A helical surface crowded with glutamate, glutamine and asparagine poses an awkward chemical problem. Its polar groups are well served by water, so a binder that covers them must replace their hydrogen bonds while also making use of the scattered nonpolar side chains. The site in this case was such a surface, on the ribonuclease P protein component from Mycoplasmatota, and the binder was a nanobody of 116 residues.

Target sequence: MNKRYRLKRNEEIARIVRGRKRVSSPSFTLYYQKNNLKTNLYAISVGKKYGSAVERNYAKRVVREIMRPLLDVLPHVSVLIVVKEGSKTLKFLQLKEELTQLINQINQKINIEEN

Starting nanobody: EVQLQASGGGLVQAGGSLRLSCAASRSISSFEFMGWYRQAPGKQRELVASIGISGYEIYPDSVKGRFAISRDNAENTVYLQMNSLKPEDTAVYYCNTITRSLRQFWGQGTQVTVSS

The predicted pose of the binder on its target:
């Protein structure tokens, strides 16, 4: 269960988006911000233009499954994951590779900024 | 635990090509990713290309269509073919790997200089 990892407040999500820190790929855009908490938080956004409610819910389930092990390697950040139409043409393993690489880019950017 | 040796850098005129190589001390078929980053003076290190265990390739827009990553599992080597080079491609290029446990390892950089 990921209740302690859930980024829920609209004010926090809006602040992260208005920040300048993001990484992108054909399937995802990740907005991120270092937080002062003991845990990582994330939210998943799938716009109505992505597809049907069934398709959008499936996309969220896939992202949650991929993110579960990745939360252990993030350095206390809040992340908004925007799922883009490009993800619809990829298989699970390709989505996993793409999202994992974005998480690693966030790790690298945050570690460089603090050093 | 993992050693990466990058090579193939050098000086080249704009419009030219270079091929970088990154040899790994362990089987690359066990890595989650191998890839290339670059860092120009005064700039942040940025991803240039990566290839995942499935063979899926990721490129930023700045190099897409000009650079191609590939790997040779038998030689434990990843390549970066760089075509249509521009002066803004001048940087130190680093190869890296991400293991299945999500640990990162980095090679030493190789300098690429593109003259106008």
């Amino acid at each position: 269960m990921n209740k302690r990892y859930r980024l829920k407040r609209n004010e926090e999500i809006a602040r992260i988006v208005r920040g300048r820190k993001r990484v992108s790929s054909p399937s995802f855009t990740l907005y991120y911000q270092k937080n002062n908490l003991k845990t990582n938080l994330y939210a998943i956004s799938v716009g109505k233009k992505y597809g049907s409610a069934v398709e959008r819910n499936y996309a969220k389930r896939v992202v949650r499954e991929i993110m579960r092990p990745l939360l252990d390697v993030l350095p206390h950040v809040s992340v908004l994951i925007v799922v883009k139409e490009g993800s619809k043409t990829l298989k699970f393993l390709q989505l996993k590779e793409e999202l994992t690489q974005l998480i690693n880019q966030i790790n690298q950017k945050i570690n460089i900024e603090e050093n | 635990e993992v050693q990466l040796q990058a090579s193939g850098g050098g000086l080249v005129q704009a419009g030219g090509s270079l091929r970088l190589s990154c040899a790994a001390s362990r089987s690359i078929s066990s890595f989650e990713f191998m890839g290339w980053y670059r860092q120009a003076p005064g700039k942040q290190r940025e991803l240039v290309a990566s290839i995942g265990i499935s063979g899926y390739e990721i490129y930023p827009d700045s190099v897409k269509g000009r650079f191609a990553i590939s790997r040779d599992n038998a030689e434990n080597t990843v390549y970066l073919q760089m075509n249509s080079l521009k002066p803004e491609d001048t940087a130190v290029y680093y190869c890296n790997t991400i293991t299945r446990s999500l640990r990162q390892f980095w090679g030493q950089g190789t300098q690429v200089t593109v003259s106008s």

All structures and binding outcomes here were predicted by a computational model, and none was measured experimentally. Residues are numbered sequentially along each chain, not by an antibody scheme. Each variant carried one mutation of the template, meaning the best design up to that point. The starting nanobody, which was the first template, met the target with all three CDR loops and with framework residues Y37, L47 and W106.

## Variant 1: Y56→S

In CDR2, Y56 lay against target L90 and Q94 and hydrogen-bonded to target E98. When it was mutated to serine, predicted affinity fell. The serine bonded to target E97 instead, and binder Y37 and Q104 gained hydrogen bonds to target Q108. These apparently could not make up for the tyrosine's broad ring and its reach to E98.

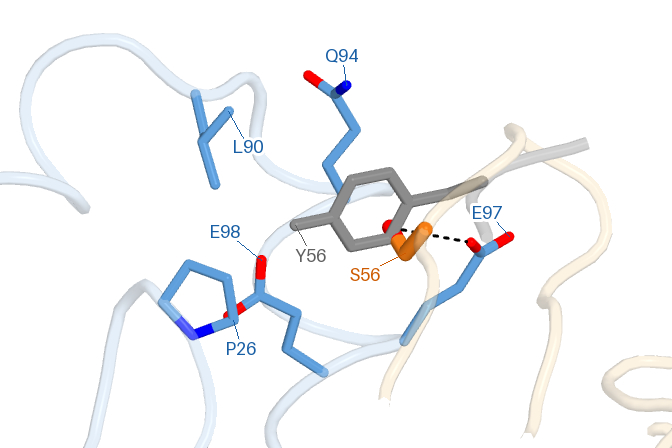
Y56→S, with the old side chain in gray, the new one in orange, and target residues including L90, Q94, E97 and E98 in blue. Only one of the repeated predictions is pictured each time, with dashes for its possible hydrogen bonds; the text goes by what most predictions agree on, which may be fewer bonds.

## Variant 2: Y56→E

The same tyrosine, partner of target L90, Q94 and E98, was changed to glutamate. The predicted effect was strongly negative, and the nanobody could no longer be placed reliably. A carboxylate here would probably be repelled by target E97 and E98, compounding the loss of the ring.

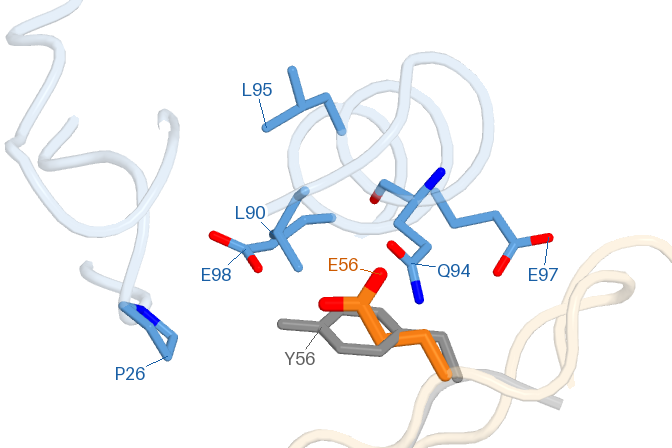
Y56→E laid onto the template's pose, near target L90, Q94, E97 and E98.

## Variant 3: I58→F

Phenylalanine replaced I58, a CDR2 residue that rested on target E98 and Q101. This variant was predicted to bind far worse. It gave no trustworthy complex to inspect, but a rigid ring may be too large for the space that isoleucine occupied.

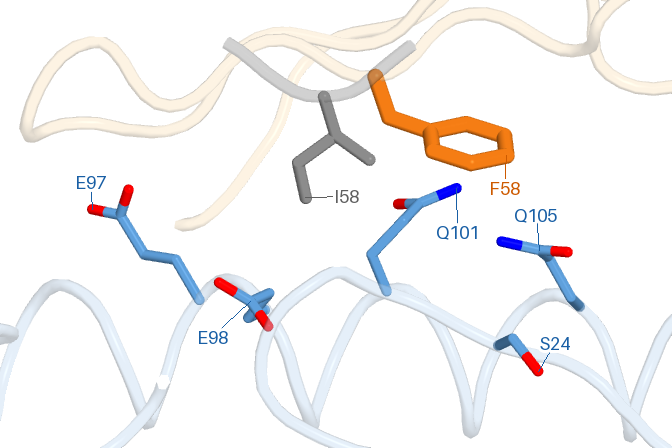
I58→F beside target E97, E98, Q101 and Q105.

## Variant 4: G52→M

G52 in CDR2, which only grazed target E97, became methionine. Predicted affinity fell steeply, and the binding orientation became uncertain. Glycine may be needed here because it takes up so little room, or because it permits a backbone shape that other residues resist.

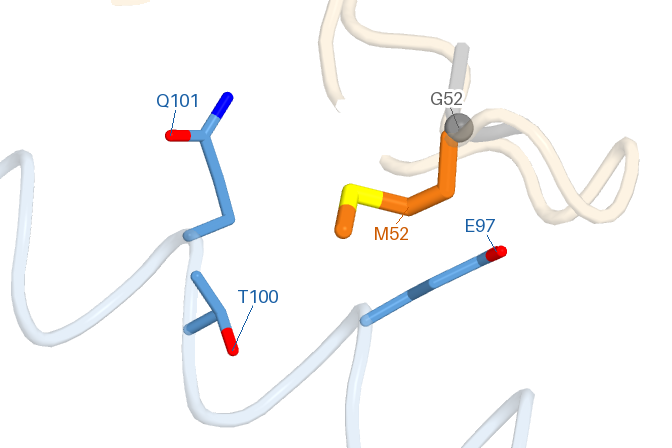
G52→M superimposed on the template's pose, with target E97, T100 and Q101.

## Variant 5: I53→L

The neighboring I53, also in marginal contact with target E97, was exchanged for leucine. The mutation was predicted to be neutral and was not kept. L53 made a backbone hydrogen bond to target E97, an interaction that requires no particular side chain, and the two isomers seemed to serve about equally well.

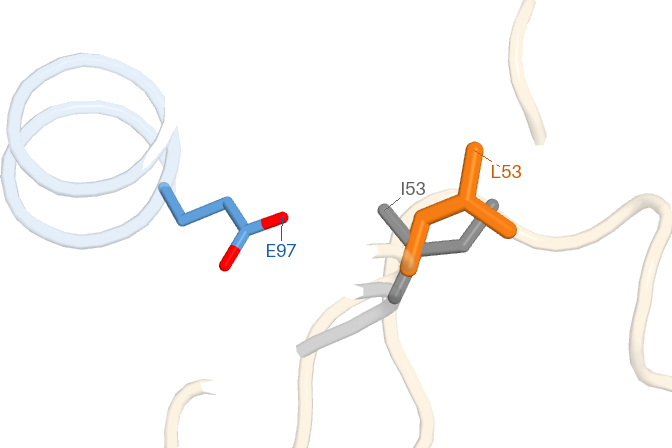
I53→L next to target E97.

## Variant 6: L102→V

In CDR3, L102 leaned on target V73 and was shortened to valine. The change was predicted to be deleterious, so the starting design remained the template. Valine still met V73, and the contacts therefore did not explain the loss, though its shorter reach may have given a poorer fit.

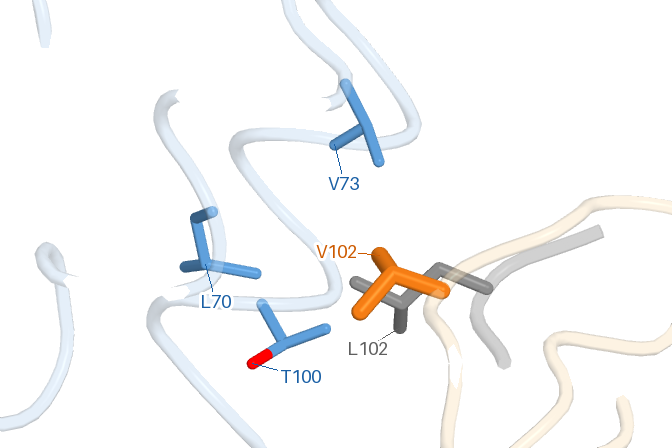
L102→V with target L70, V73 and T100.

## Variant 7: Q104→S

The binder's Q104, in CDR3, brushed the target's N104 and was mutated to serine. Predicted affinity rose, and this variant became the template. Both S104 and binder N96 now hydrogen-bonded to target N104, and binder L102 reached target P69. Meanwhile binder F33 lost its contact with target E97, and binder S50 its bond to target Q101. The short serine probably placed a hydroxyl at the right distance from the target's amide and let CDR3 settle closer.

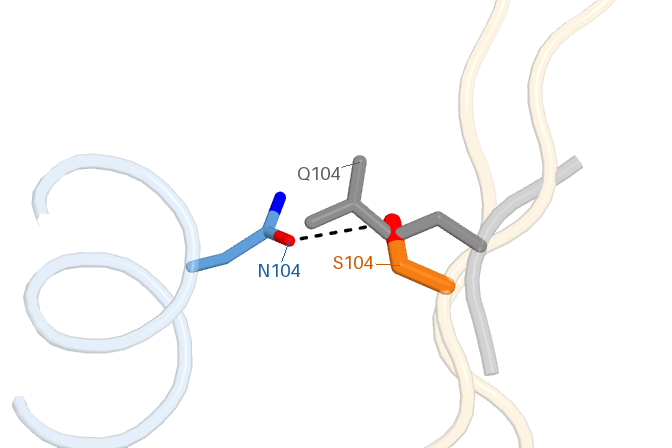
Binder Q104→S opposite target N104.

## Variant 8: Y56→I

In the new template, Y56 covered target L90, Q94 and E98 and still hydrogen-bonded to E98. With isoleucine in its place, the nanobody was predicted to bind worse. I56 touched Q94 and E98 but gave up L90 and the hydrogen bond. Among other shifts, binder S104 lost its bond to target N104, and binder E32 came near the like charge of target E97. Together with the serine and glutamate variants, this suggested that the position needed tyrosine's combination of ring and hydroxyl.

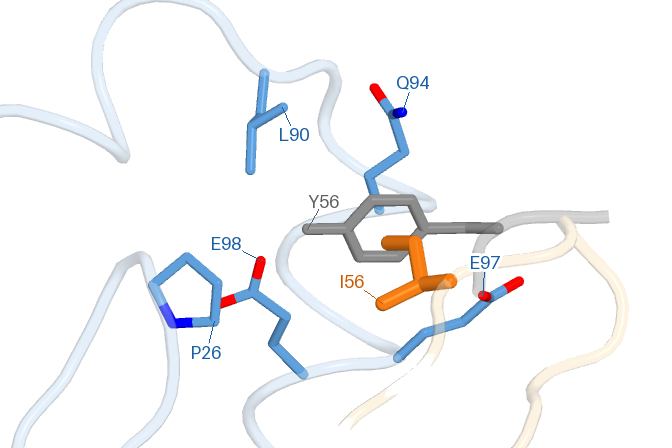
Y56→I among target L90, Q94, E97 and E98.

## Variant 9: S54→R

S54 in CDR2 sat against target L93 and held target E97 through both backbone and side-chain hydrogen bonds. Its mutation to arginine was predicted to be severely deleterious, and no dependable binding mode emerged. Although a positive charge might seem to suit a nearby glutamate, arginine was probably too long for so close an approach.

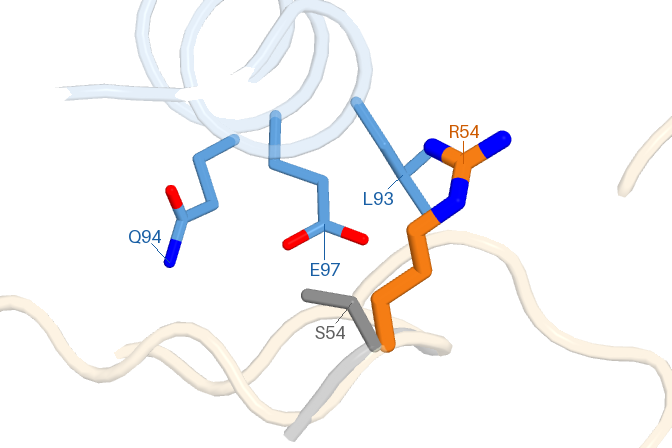
R54 of the S54→R variant laid onto the template's pose, by target L93, Q94 and E97.

## Variant 10: S104→G

Binder S104, hydrogen-bonded to target N104, was reduced to glycine. The predicted effect was negative. Glycine made no persistent contact with the target, and binder F33 traded target Q101 for E97. The earlier gain from serine thus seemed to depend on its hydroxyl, and not merely on removing the bulk of glutamine.

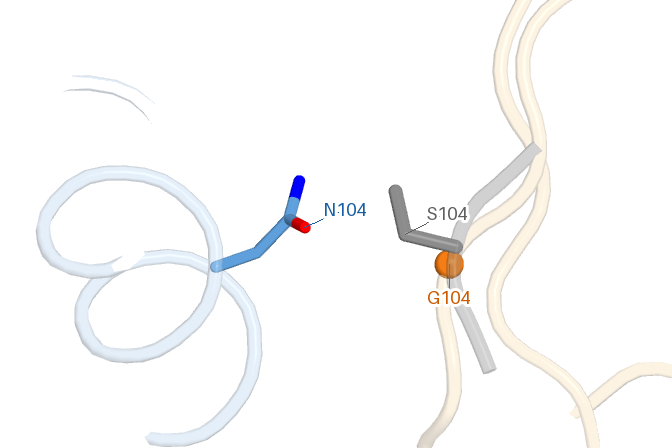
Binder S104→G beside target N104.

## Variant 11: S54→V

Valine was substituted for S54, which touched target L93 and bonded to target E97. Predicted affinity fell. V54 preserved the L93 contact and the backbone hydrogen bond, but its side chain could not bond to E97. This pointed to the serine hydroxyl as a useful partner for the carboxylate.

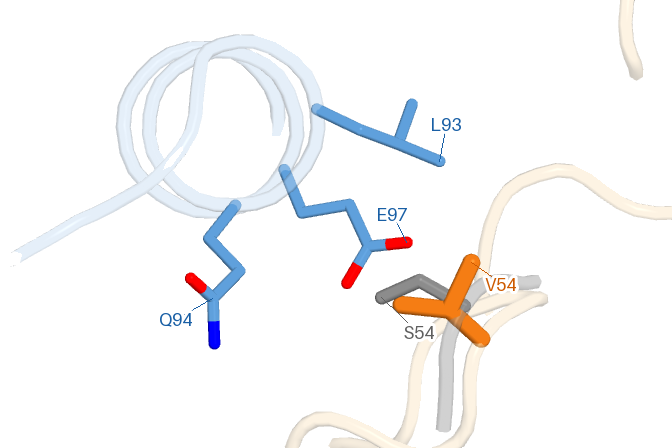
S54→V with target L93, Q94 and E97.

## Variant 12: G52→K

Lysine replaced G52, at the fringe of target E97. The variant was predicted to bind much worse, with no reliable placement on the target. Since uncharged methionine and positive lysine fared alike, the likely cause was side-chain bulk or backbone strain, which a complementary charge could not offset.

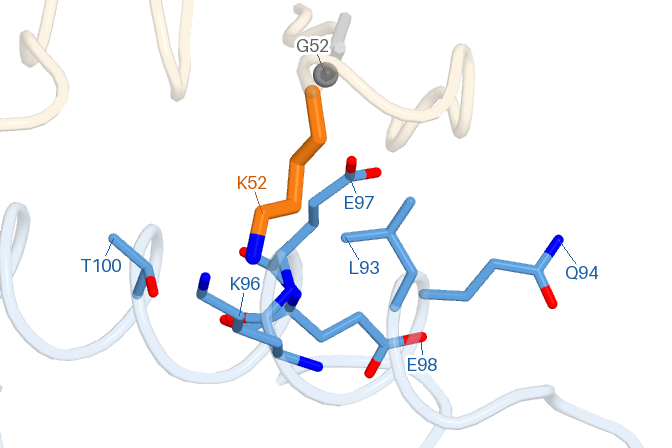
G52→K overlaid on the template's pose, near target L93, K96, E97 and T100.

## Variant 13: S54→N

S54, with its hold on target L93 and E97, was changed to asparagine. The mutation was predicted to be deleterious. N54 only skimmed those residues, and the hydrogen bonds to E97 were gone. Polarity alone was evidently insufficient, and the arginine, valine and asparagine results all fitted a need for a compact hydrogen-bond donor.

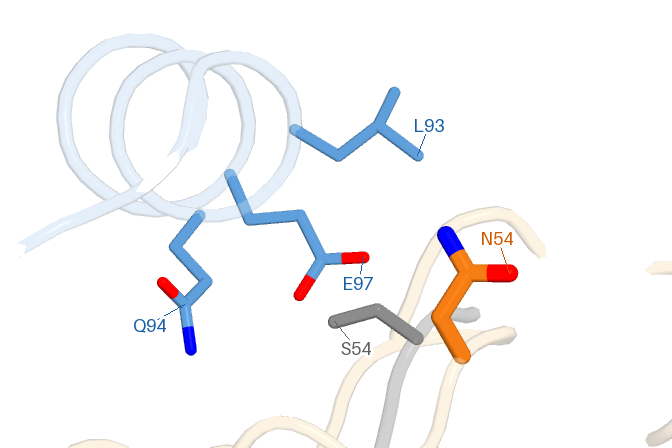
S54→N alongside target L93, Q94 and E97.

## Variant 14: I98→V

Binder I98, in CDR3, pressed on target T100 and N104 and was trimmed to valine. The predicted effect was positive, and V98 joined S104 in the template. Valine stayed on target N104 but released T100. Binder F33 regained target E97, binder Y37 moved from target Q101 and Q105 to touch and hydrogen-bond to Q108, and binder R45 lost its contact with Q108. The smaller side chain may have eased the seating of the surrounding surface, although no single contact accounted for the gain.

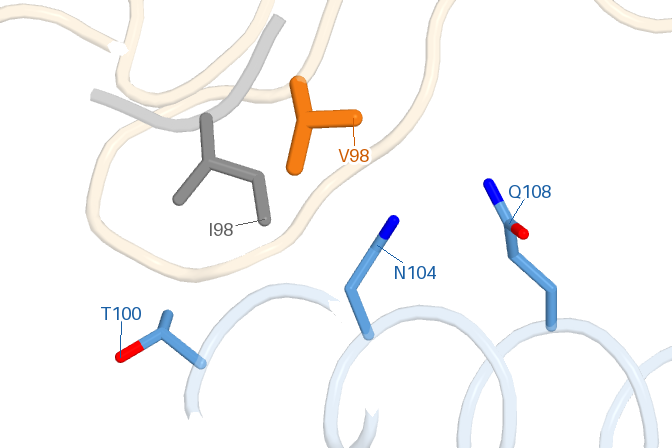
I98→V facing target T100, N104 and Q108.

## Variant 15: S101→A

Binder S101, in CDR3, made only glancing contact with target V73 and was mutated to alanine. Predicted affinity was essentially unchanged, and the template kept its serine. Alanine was just as loosely associated with V73, suggesting that this hydroxyl contributed little.

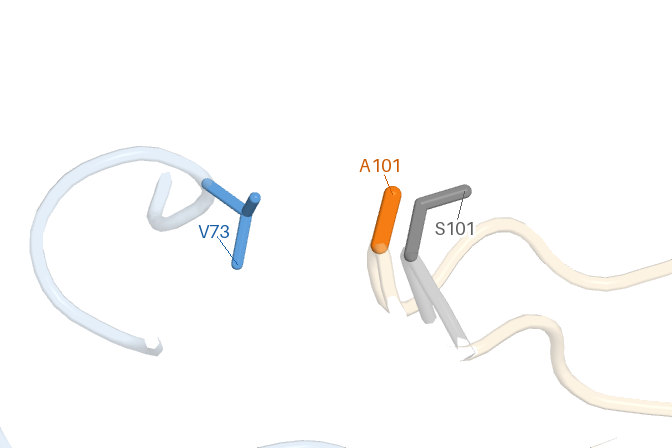
S101→A near target V73.

## Variant 16: F33→Y

In CDR1, F33 spanned target E97, T100 and Q101. Mutation to tyrosine gave a variant predicted to bind worse. Y33 lay on target T100, Q101 and N104 and hydrogen-bonded to N104, while binder E32 gained a salt bridge with target K96. However, framework contacts shifted, and hydrogen bonds were lost between binder Y37 and target Q108 and between binder S50 and target Q101. Accommodating the added hydroxyl may have cost more than the new polar contacts returned.

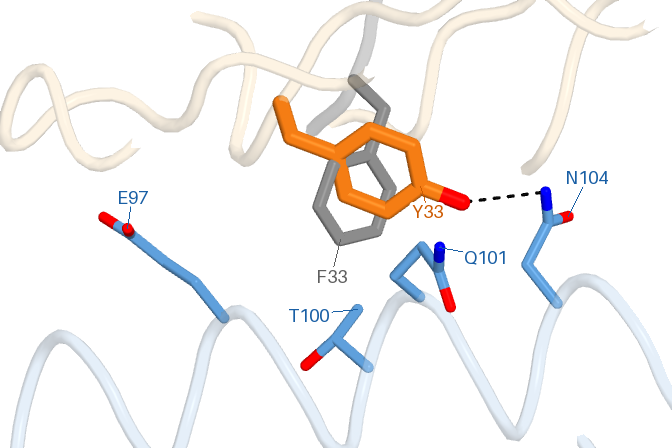
F33→Y with target E97, T100, Q101 and N104.

## Variant 17: E32→L

E32 in CDR1, which scarcely reached target T100, was replaced by leucine. The mutation was predicted to be beneficial and was kept. L32 nestled against target K96, E97 and T100. Binder Y37 returned from target Q108 to Q101 and Q105, binder R45 regained Q108, and binder F33 let go of target E97. Leucine probably helped by covering the hydrocarbon portions of polar side chains, and perhaps also by removing a negative charge from the vicinity of E97.

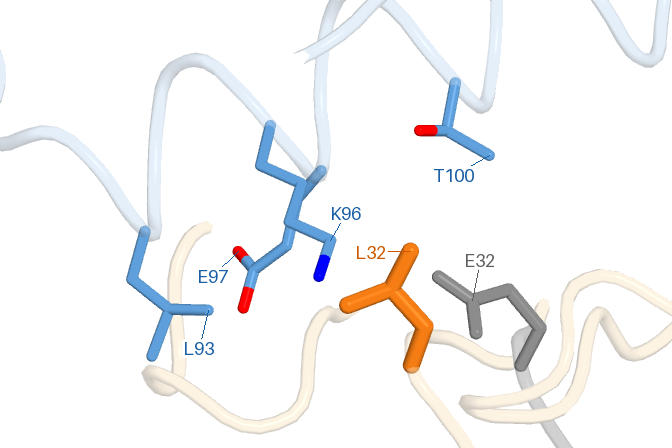
E32→L beside target L93, K96, E97 and T100.

## The resulting design

The best design combined Q104→S, I98→V and E32→L. It was predicted to bind far better than the starting nanobody, and its interface was modelled with confidence.

Final nanobody: EVQLQASGGGLVQAGGSLRLSCAASRSISSFLFMGWYRQAPGKQRELVASIGISGYEIYPDSVKGRFAISRDNAENTVYLQMNSLKPEDTAVYYCNTVTRSLRSFWGQGTQVTVSS

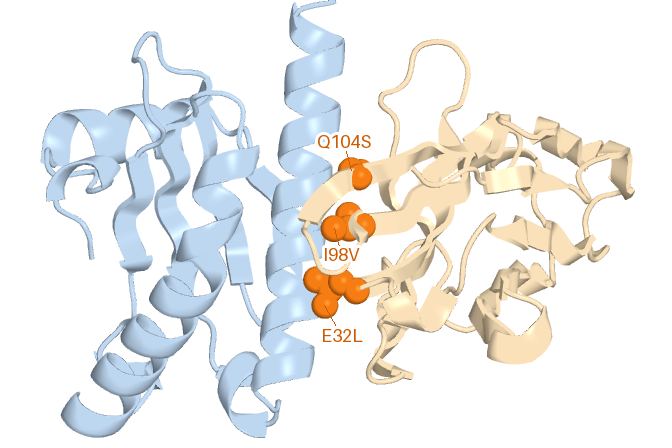
The whole final complex, with the target in pale blue, the binder in pale orange, and the side chains that differ from the start as orange spheres.

## What the target wants from a binder

Around target E97 and E98, the predictions favored uncharged, well-placed hydrogen-bond donors in CDR2: a small serine at binder position 54, and a tyrosine at 56 whose ring also covered target L90 and Q94. Glycine was preferred at binder position 52 and isoleucine at 58, whereas 53 accepted either isoleucine or leucine. In CDR1, leucine at 32 and phenylalanine at 33 gave nonpolar cover to target K96, E97, T100 and Q101.

Around target N104, the favored CDR3 had a compact valine at 98 and a hydrogen-bonding serine at 104, supported by binder N96. Leucine was preferred to valine at 102, where it finally lay on target P69 and L70. Framework residues Y37, Q44, R45, L47 and W106 extended the interface along the target helix from Q101 to K109, but their preferences were not tested.

The predictions argued most strongly against large side chains at binder positions 52 and 54, even positively charged ones, against phenylalanine at 58, and against an acid at 56. They also disfavored removing the hydroxyl at 54 or 104, or adding one at 33. For all its polarity, this site was predicted to reward close fit and precisely placed hydrogen bonds more than added charge.